Designing a small binder for a DUF5680 protein

A tryptophan on one of the target's strands marks this site, flanked by tyrosines and threonines, with lysine- and arginine-bearing helices nearby. The target is a DUF5680 domain-containing protein from Candidatus Levybacteria, possibly a single domain of it, and the binder is a 91-residue helical miniprotein. All structures and binding effects here are computed, not measured.

Target sequence: MDKEIDIMNKEELKSFLIKAKREGYASGETTTTKEADGSYSTRYESGDFKFHDNWFGGEPFGGREIVFYKGKPYWMMVYYGVDLTEANLAIPTLRKALSQMPDDFPARGPKIFEDGEFKYENDWQGDIGKFIGEETISKGGKQIYKTNYSGGPVDQRKE

Starting binder: HLSPAEQARSFNRFRRQLRRTLEDAFREHERRHGRRSAPLSYDEAWEEALRAAERFAANPENGLTLEDLLSFLNHHNPYLYGALARRFRRQ

Folding the sequences together gives this model.
């Protein structure tokens, strides 16, 4: 049994994702490109880890984040978000919530964030190593936005 | 038109200019309201980011459209803002 391949170090993964998103995006150590298929990619590396976020659109949007460890696929998250309003009323609140990404679950925004009459909620099961989640935004109690996401280890071997 | 490598350099130039623009905005906000005040709000920072993107896209030599830059901002600005807000709160 190859336990090193099958065992995810959640604290190491968490630290890397925080570094990629906060330091990489903020410091300019990421590389962003526009792909031929119209998607965008942002890449970052540190030590044995590589990060690749690839997405379509601005609003609505969908994409995935992948982490490679020692050159092999290790972890991913997929996501798709839709704003149900004609004027993209939820997007400003979504951006503010994402700016408060929690340290212990560096996937999306916090469990709750209120922005005037808008309310962001993020409900997930599991942890950064394996999870399913849904974030929503409501205005005056009426849901106007939803993103479904899920993630966890990839390329696991079994005996 | 730009190759993938030239586009990457152009996004990187935008990111550097955006960071300087936002840092300047955070400093000016602190100057006006004092260090004990909450830092520049996300909404105010977004307005600065949007203007920066409009200026950058207006120069055809940069080779990126406003649509490209808005897509980039949607993915990067929350984290850039978060990092700057934390730094200026700790001055």
């Amino acid at each position: 049994m190859d336990k090193e391949i099958d065992i995810m170090n959640k604290e190491e993964l968490k630290s890397f994702l925080i570094k990629a998103k906060r330091e990489g995006y903020a410091s300019g150590e990421t590389t962003t490109t526009k792909e031929a298929d119209g998607s965008y990619s942002t890449r970052y590396e540190s030590g044995d880890f590589k990060f690749h976020d690839n997405w379509f659109g601005g609003e609505p949007f969908g994409g995935r984040e992948i982490v490679f460890y020692k050159g092999k696929p290790y972890w991913m998250m997929v996501y798709y978000g839709v704003d149900l309003t004609e004027a993209n009323l939820a997007i400003p609140t979504l951006r503010k919530a994402l700016s408060q990404m929690p340290d212990d679950f560096p996937a999306r925004g916090p469990k709750i964030f209120e922005d005037g009459e808008f309310k962001y909620e993020n409900d997930w099961q599991g942890d950064i190593g394996k999870f399913i989640g849904e974030e929503t935004i409501s205005k005056g109690g009426k849901q106007i936005y939803k993103t479904n996401y899920s993630g966890g280890p990839v390329d696991q071997r079994k005996e | 038109h730009l190759s993938p490598a030239e586009q990457a350099r152009s996004f990187n130039r935008f990111r550097r200019q955006l960071r300087r623009t936002l840092e300047d905005a955070f400093r000016e906000h602190e100057r006006r309201h004092g260090r004990r005040s909450a830092p520049l709000s996300y909404d105010e920072a977004w307005e600065e980011a949007l203007r920066a993107a409009e200026r950058f896209a207006a120069n055809p030599e940069n080779g990126l459209t406003l649509e490209d830059l808005l897509s980039f901002l949607n993915h990067h600005n929350p984290y850039l803002y978060g990092a700057l807000a934390r730094r200026f709160r700790r001055q």

Every swap is in the binder. Each candidate is made from and compared with the parent, the best design so far.

1. If we swap alanine 8 to histidine and arginine 15 to serine, is the binder predicted to hold on any differently? Yes, it loses much of its hold. His8, in the first helix, settles against target Thr31. Further along that helix, Arg15 hydrogen-bonds to target Gly28 and Thr30, whereas Ser15 makes no lasting contact. The shortened reach may matter, though the swaps are not separated.

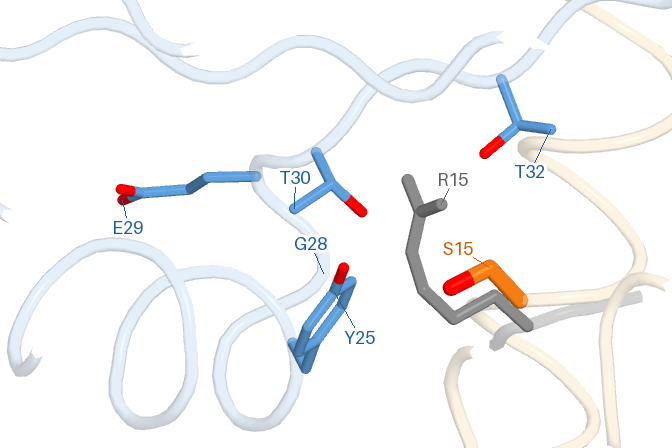
Arginine 15 to serine near target Gly28 and Thr30, with the old side chain gray, the new one orange and target residues blue. Only one of the repeated predictions is pictured each time, with dashes for its possible hydrogen bonds; some don't hold up in repeat predictions, and the text doesn't count them.

2. Do phenylalanine 11 to aspartate, histidine 76 to isoleucine, proline 78 to serine and tyrosine 79 to tryptophan together raise affinity? No, predicted affinity falls sharply. The candidate cannot be placed reliably, so its contacts are unknown. In the parent, Phe11 covers target Thr32 and Tyr40, a patch probably ill suited to a charge. In the third helix, His76 hydrogen-bonds to target Thr42, Pro78 rests against target Leu98, and Tyr79 lies along target Tyr25 and Met101.

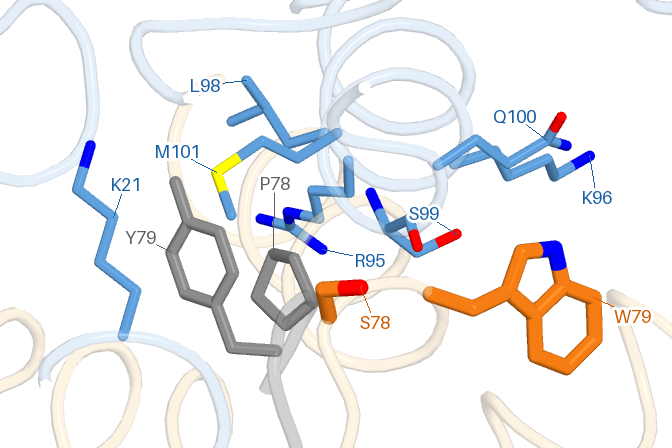
Tyrosine 79 to tryptophan and proline 78 to serine, laid onto the parent's pose near target Lys21, Leu98 and Met101.

3. Is the set of phenylalanine 11 to isoleucine, arginine 19 to glycine, aspartate 68 to asparagine and tyrosine 79 to valine an upgrade? No, a large predicted downgrade. No dependable complex emerges. The swaps remove aromatic rings at 11 and 79, the side chain that hydrogen-bonds to target Ala26, and the charge that pairs with target Lys34. Any of these could contribute.

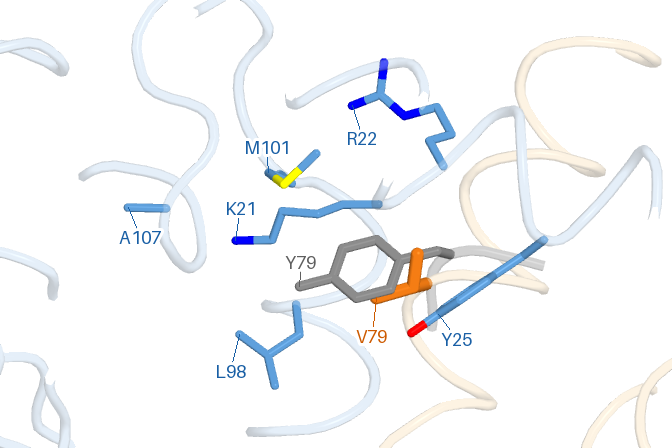
Tyrosine 79 to valine near target Lys21, Tyr25 and Met101.

4. Good or bad for binding: asparagine 12 to aspartate, arginine 15 to alanine, aspartate 68 to tyrosine and arginine 86 to glutamate? Very bad, the model predicts. Tyr68 leans on target Lys34 but gives up Asp68's salt bridge to it and hydrogen bond to target Tyr40. Ala15 loses touch with the target, and Asp12 stays marginal. Glu86 removes a like-charge pairing with target Arg22 yet hardly reaches it, so it probably offers little compensation.

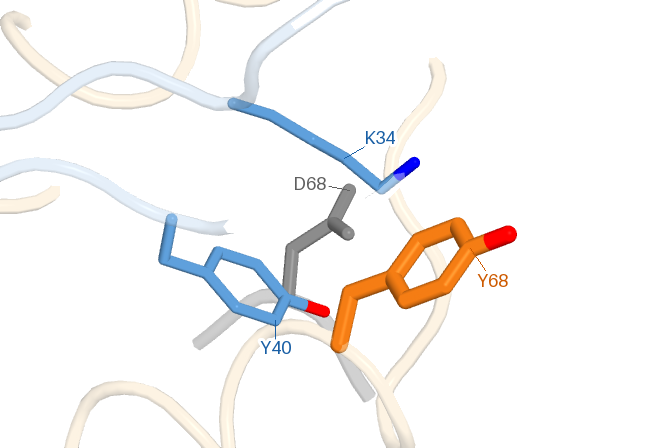
Aspartate 68 to tyrosine beside target Lys34 and Tyr40.

5. Where does the candidate with tryptophan 46 to phenylalanine and glycine 82 to asparagine land relative to the parent? Far below it in predicted binding. Its placement is uncertain. The parent's Trp46, in the second helix, lies against target Arg95, and a smaller ring may cover that arginine less well. Gly82 only grazes target Ser99, but a side chain there could also be responsible.

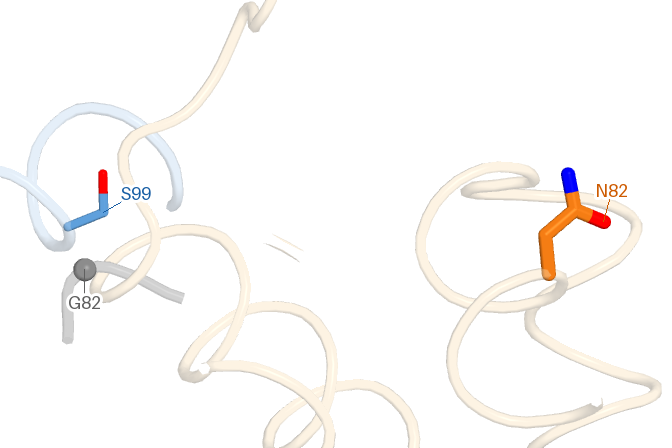
Glycine 82 to asparagine, laid onto the parent's pose near target Ser99.

6. If we swap alanine 8 to asparagine and tyrosine 81 to tryptophan, does the predicted hold change? Yes, it weakens. Locally, both gain: Asn8 hydrogen-bonds to the backbone of target Thr32, and Trp81 meets target Ser99 more fully. Elsewhere, however, the binder loses hydrogen bonds from Arg15 to the backbone of target Thr30 and from His76 to target Thr42. Extra bulk at the edges may shift the binder.

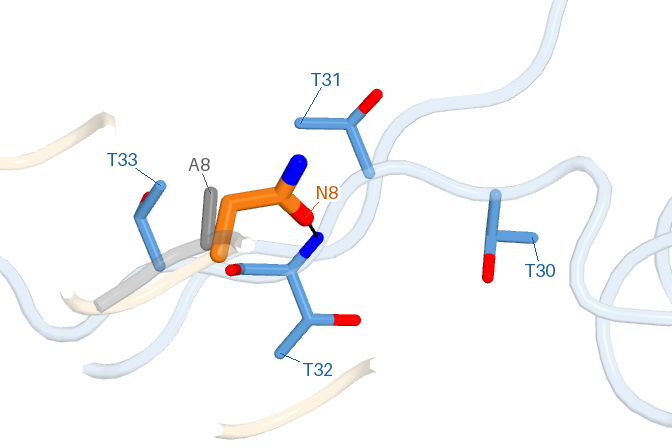
Alanine 8 to asparagine near target Thr31 and Thr32.

7. Are alanine 8 to glutamine and glycine 82 to asparagine a gain-of-affinity pair? No, they greatly reduce predicted affinity. Gln8 now rests on target Thr31 and Thr33, and Asn82 on target Ser99, while binder Arg15 loses hydrogen bonds to target Gly28 and Thr30. Again, filling a marginal position seems to disturb existing contacts.

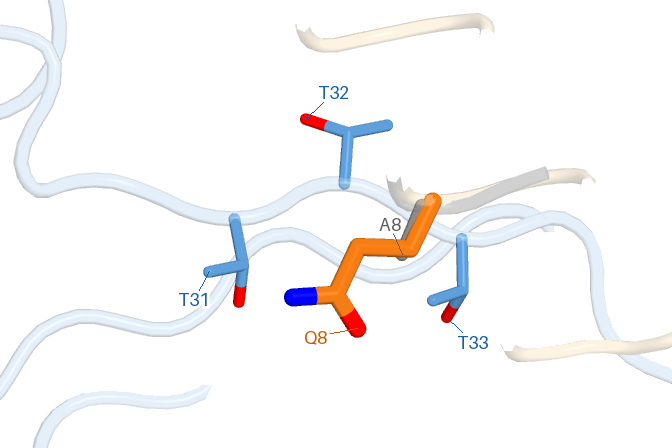
Alanine 8 to glutamine beside target Thr31, Thr32 and Thr33.

8. Is combining alanine 8 to glutamine, aspartate 43 to arginine, serine 71 to phenylalanine and phenylalanine 72 to leucine an upgrade? No, a steep downgrade in the prediction. The binder finds no convincing position. Arg43 would put a positive charge where Asp43 forms a salt bridge with target Lys96. Phe71 cannot supply Ser71's side-chain hydrogen bonding near target Trp55 and Gly57, and Leu72 replaces a ring resting on target Thr32. Their separate effects are unknown.

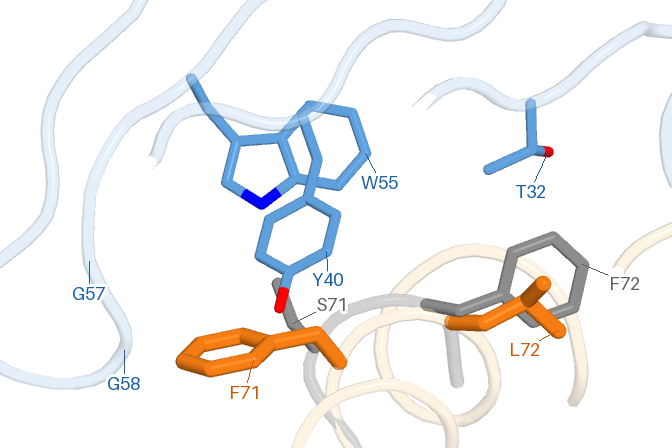
Serine 71 to phenylalanine and phenylalanine 72 to leucine near target Thr32, Tyr40 and Trp55.

9. Good or bad for binding: arginine 15 to serine with aspartate 43 to tryptophan? Very bad, as computed. The modelled arrangement is unreliable, but serine is probably too short to reach target Gly28 and Thr30, and tryptophan has no charge to pair with target Lys96. Polar anchors on both the first and second helices go at once.

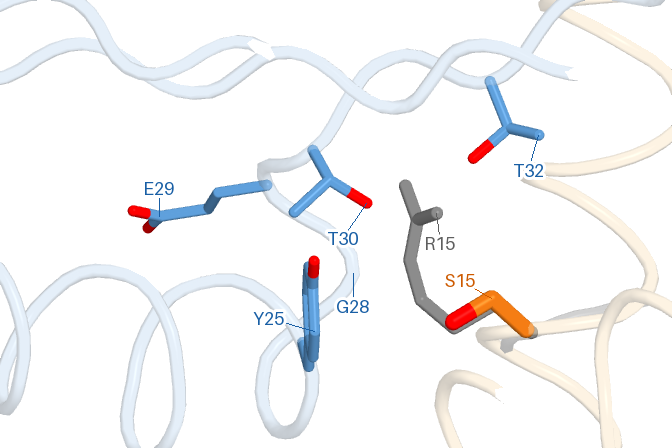
Arginine 15 to serine near target Gly28 and Thr30.

10. Where do glutamine 7 to serine and serine 37 to alanine put the binder relative to the parent? Above it in predicted binding. Gln7 only brushes target Thr32 and Lys34, whereas the shorter Ser7 sits against Lys34 and hydrogen-bonds to its backbone. Position 37, in a loop, makes no lasting contact either way. Ser7 is thus the likelier contributor, though it is not tested alone. Both swaps carry forward into the new parent.

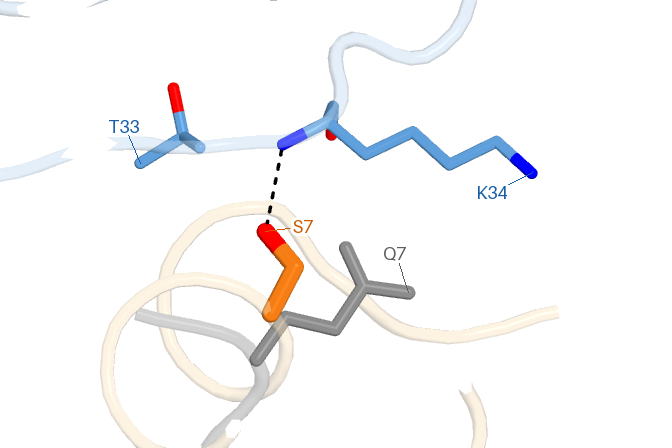
Glutamine 7 to serine beside target Thr33 and Lys34.

11. If we swap phenylalanine 72 to valine and histidine 76 to asparagine, is the binder expected to hold on differently? Yes, it holds on better. Val72 still touches target Thr32. Asn76 keeps the hydrogen bond to target Thr42 and the contact with target Tyr25. With little change in contacts, the gain is not clearly explained, although smaller side chains may seat the third helix more comfortably. Both swaps are kept.

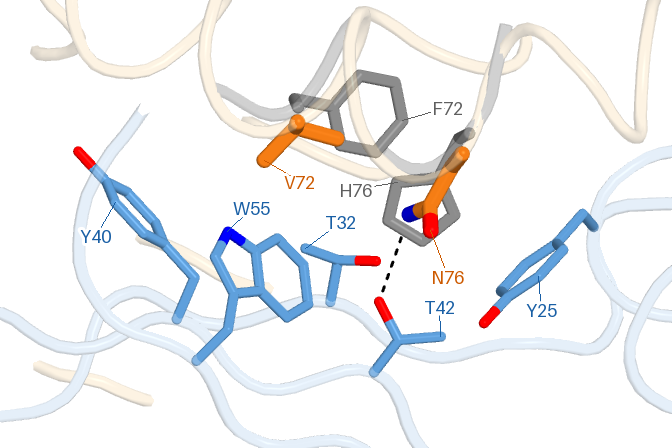
Histidine 76 to asparagine and phenylalanine 72 to valine near target Tyr25, Thr32, Thr42 and Trp55.

12. Do phenylalanine 11 to glutamine, tyrosine 42 to valine, aspartate 68 to glutamate and asparagine 76 to valine improve affinity? No, predicted affinity drops a long way. No trustworthy placement is found. The binder gives up Phe11's ring across target Thr32 to Lys34 and Tyr42's ring against target Arg95 and Lys96. Val76 lacks a polar group for target Thr42, and Glu68 keeps its charge but changes its reach. No single cause can be identified.

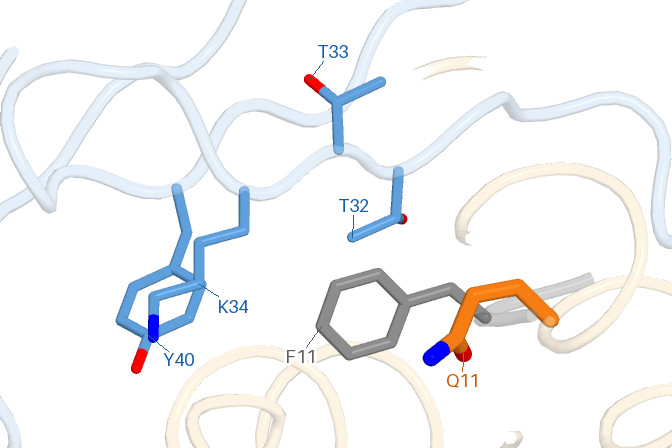
Phenylalanine 11 to glutamine, laid onto the parent's pose near target Thr32, Lys34 and Tyr40.

13. Is the combination of arginine 15 to glutamine, arginine 19 to leucine, tyrosine 42 to phenylalanine and serine 71 to histidine an upgrade? Yes, a predicted upgrade. His71 trades serine's hydrogen bonds for one to target Tyr40 and fits against target Gly57 and Gly58, where the absence of side chains plausibly leaves room for a polar ring. Phe42 keeps contact with target Arg95 and Lys96 and reaches Ser99. Leu19 offers target Ala26 a nonpolar contact in place of a hydrogen bond. Gln15 hardly meets target Thr30, so Arg15's bonds are dispensable in this combination. All four swaps carry forward, with the credit undivided.

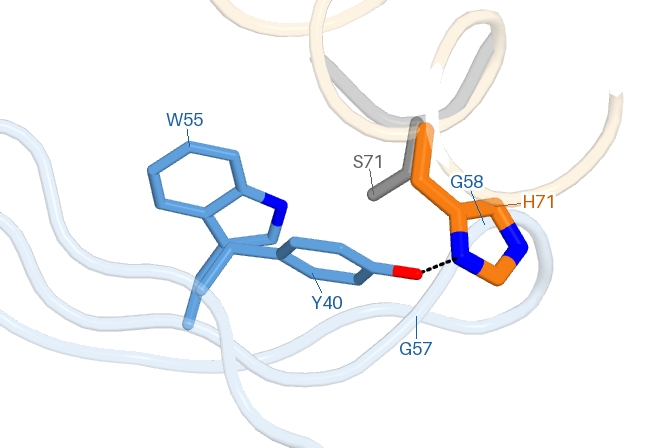
Serine 71 to histidine near target Tyr40, Trp55, Gly57 and Gly58.

14. Good or bad for binding: asparagine 12 to threonine, aspartate 68 to tyrosine, asparagine 74 to phenylalanine and arginine 86 to glutamine? Very bad, by prediction. Tyr68 touches target Lys34 and Tyr40 without the salt bridge or hydrogen bond, and Phe74 touches target Arg95 without Asn74's hydrogen bond. Thr12 and Gln86 make little or no contact, and binder Ser7 lets go of target Lys34. Bulk seems a poor substitute for these polar pairings.

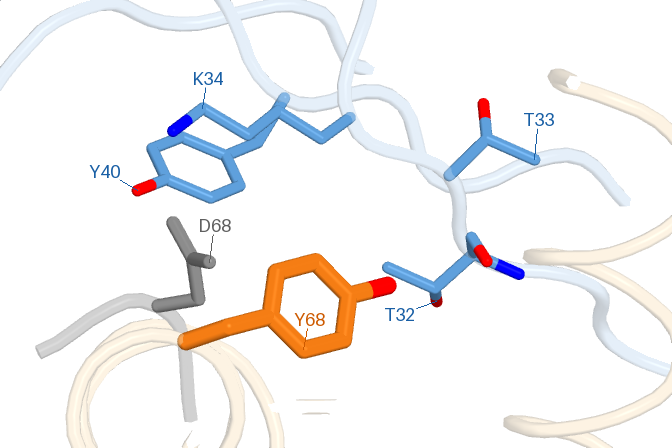
Aspartate 68 to tyrosine near target Lys34 and Tyr40.

15. Where does the candidate with leucine 19 to isoleucine, glutamate 48 to alanine, asparagine 59 to aspartate and asparagine 76 to glycine land? On par with the parent in predicted binding. Ile19 only skims target Ala26, and positions 48 and 59 stay off the interface. Gly76 loses the hydrogen bonds to target Tyr25 and Thr42. New contacts from binder Gln15 to target Gly28 and from binder His75 to target Asp53 may compensate. The parent is retained.

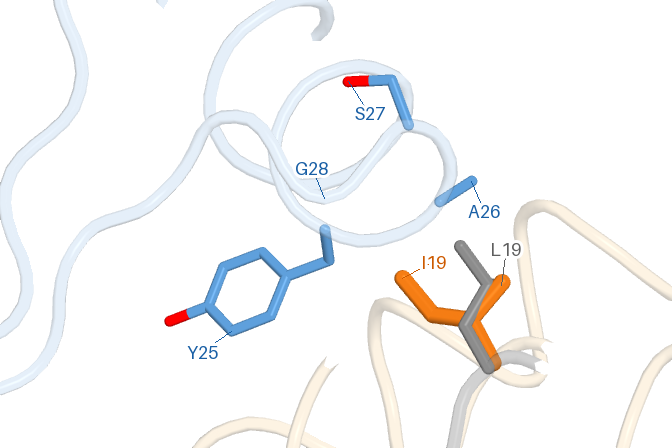
Leucine 19 to isoleucine near target Tyr25, Ala26 and Gly28.

The best design is candidate 13, which includes the swaps from candidates 10 and 11 and is predicted to bind far better than the starting binder.

Final binder: HLSPAESARSFNRFQRQLLRTLEDAFREHERRHGRRAAPLSFDEAWEEALRAAERFAANPENGLTLEDLLHVLNHNNPYLYGALARRFRRQ

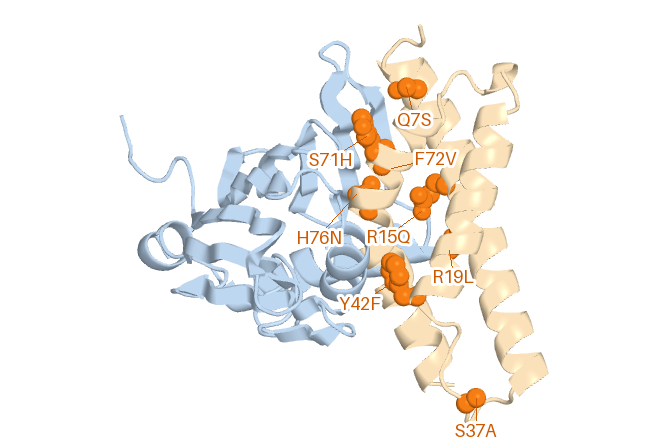
The final complex, with the target pale blue, the binder pale orange and side chains that differ from the start as orange spheres.

What does this target want from a binder? Along its strands, the predictions favor aromatic Phe11 over target Thr32 and Tyr40, small polar Ser7 at the backbone of target Lys34, and short, acidic Asp68 pairing with Lys34 and Tyr40. The binder's third helix does well with a polar ring at 71, compact Val72 and Asn76, although glycine at 76 is tolerated in one combination. Binder His75, never varied, rests on target Trp55 and hydrogen-bonds to target Asp53 and Tyr79.

Against the target's helices, the favored design sets Phe42 and Trp46 along target Arg95, with Asn74 hydrogen-bonding to it, and pairs acidic Asp43 with target Lys96. Binder Pro78 and Tyr79 cover target Leu98 and its surroundings, and nonpolar Leu19 meets target Ala26.

The predictions disfavor candidates that remove the acids at binder positions 43 and 68, replace the rings at 11, 42, 46 or 79 (phenylalanine at 42 excepted), enlarge Ala8 or Gly82, cut position 15 down to serine or alanine, or put isoleucine or valine at 76. Because every candidate combines swaps, these are patterns across designs rather than isolated effects.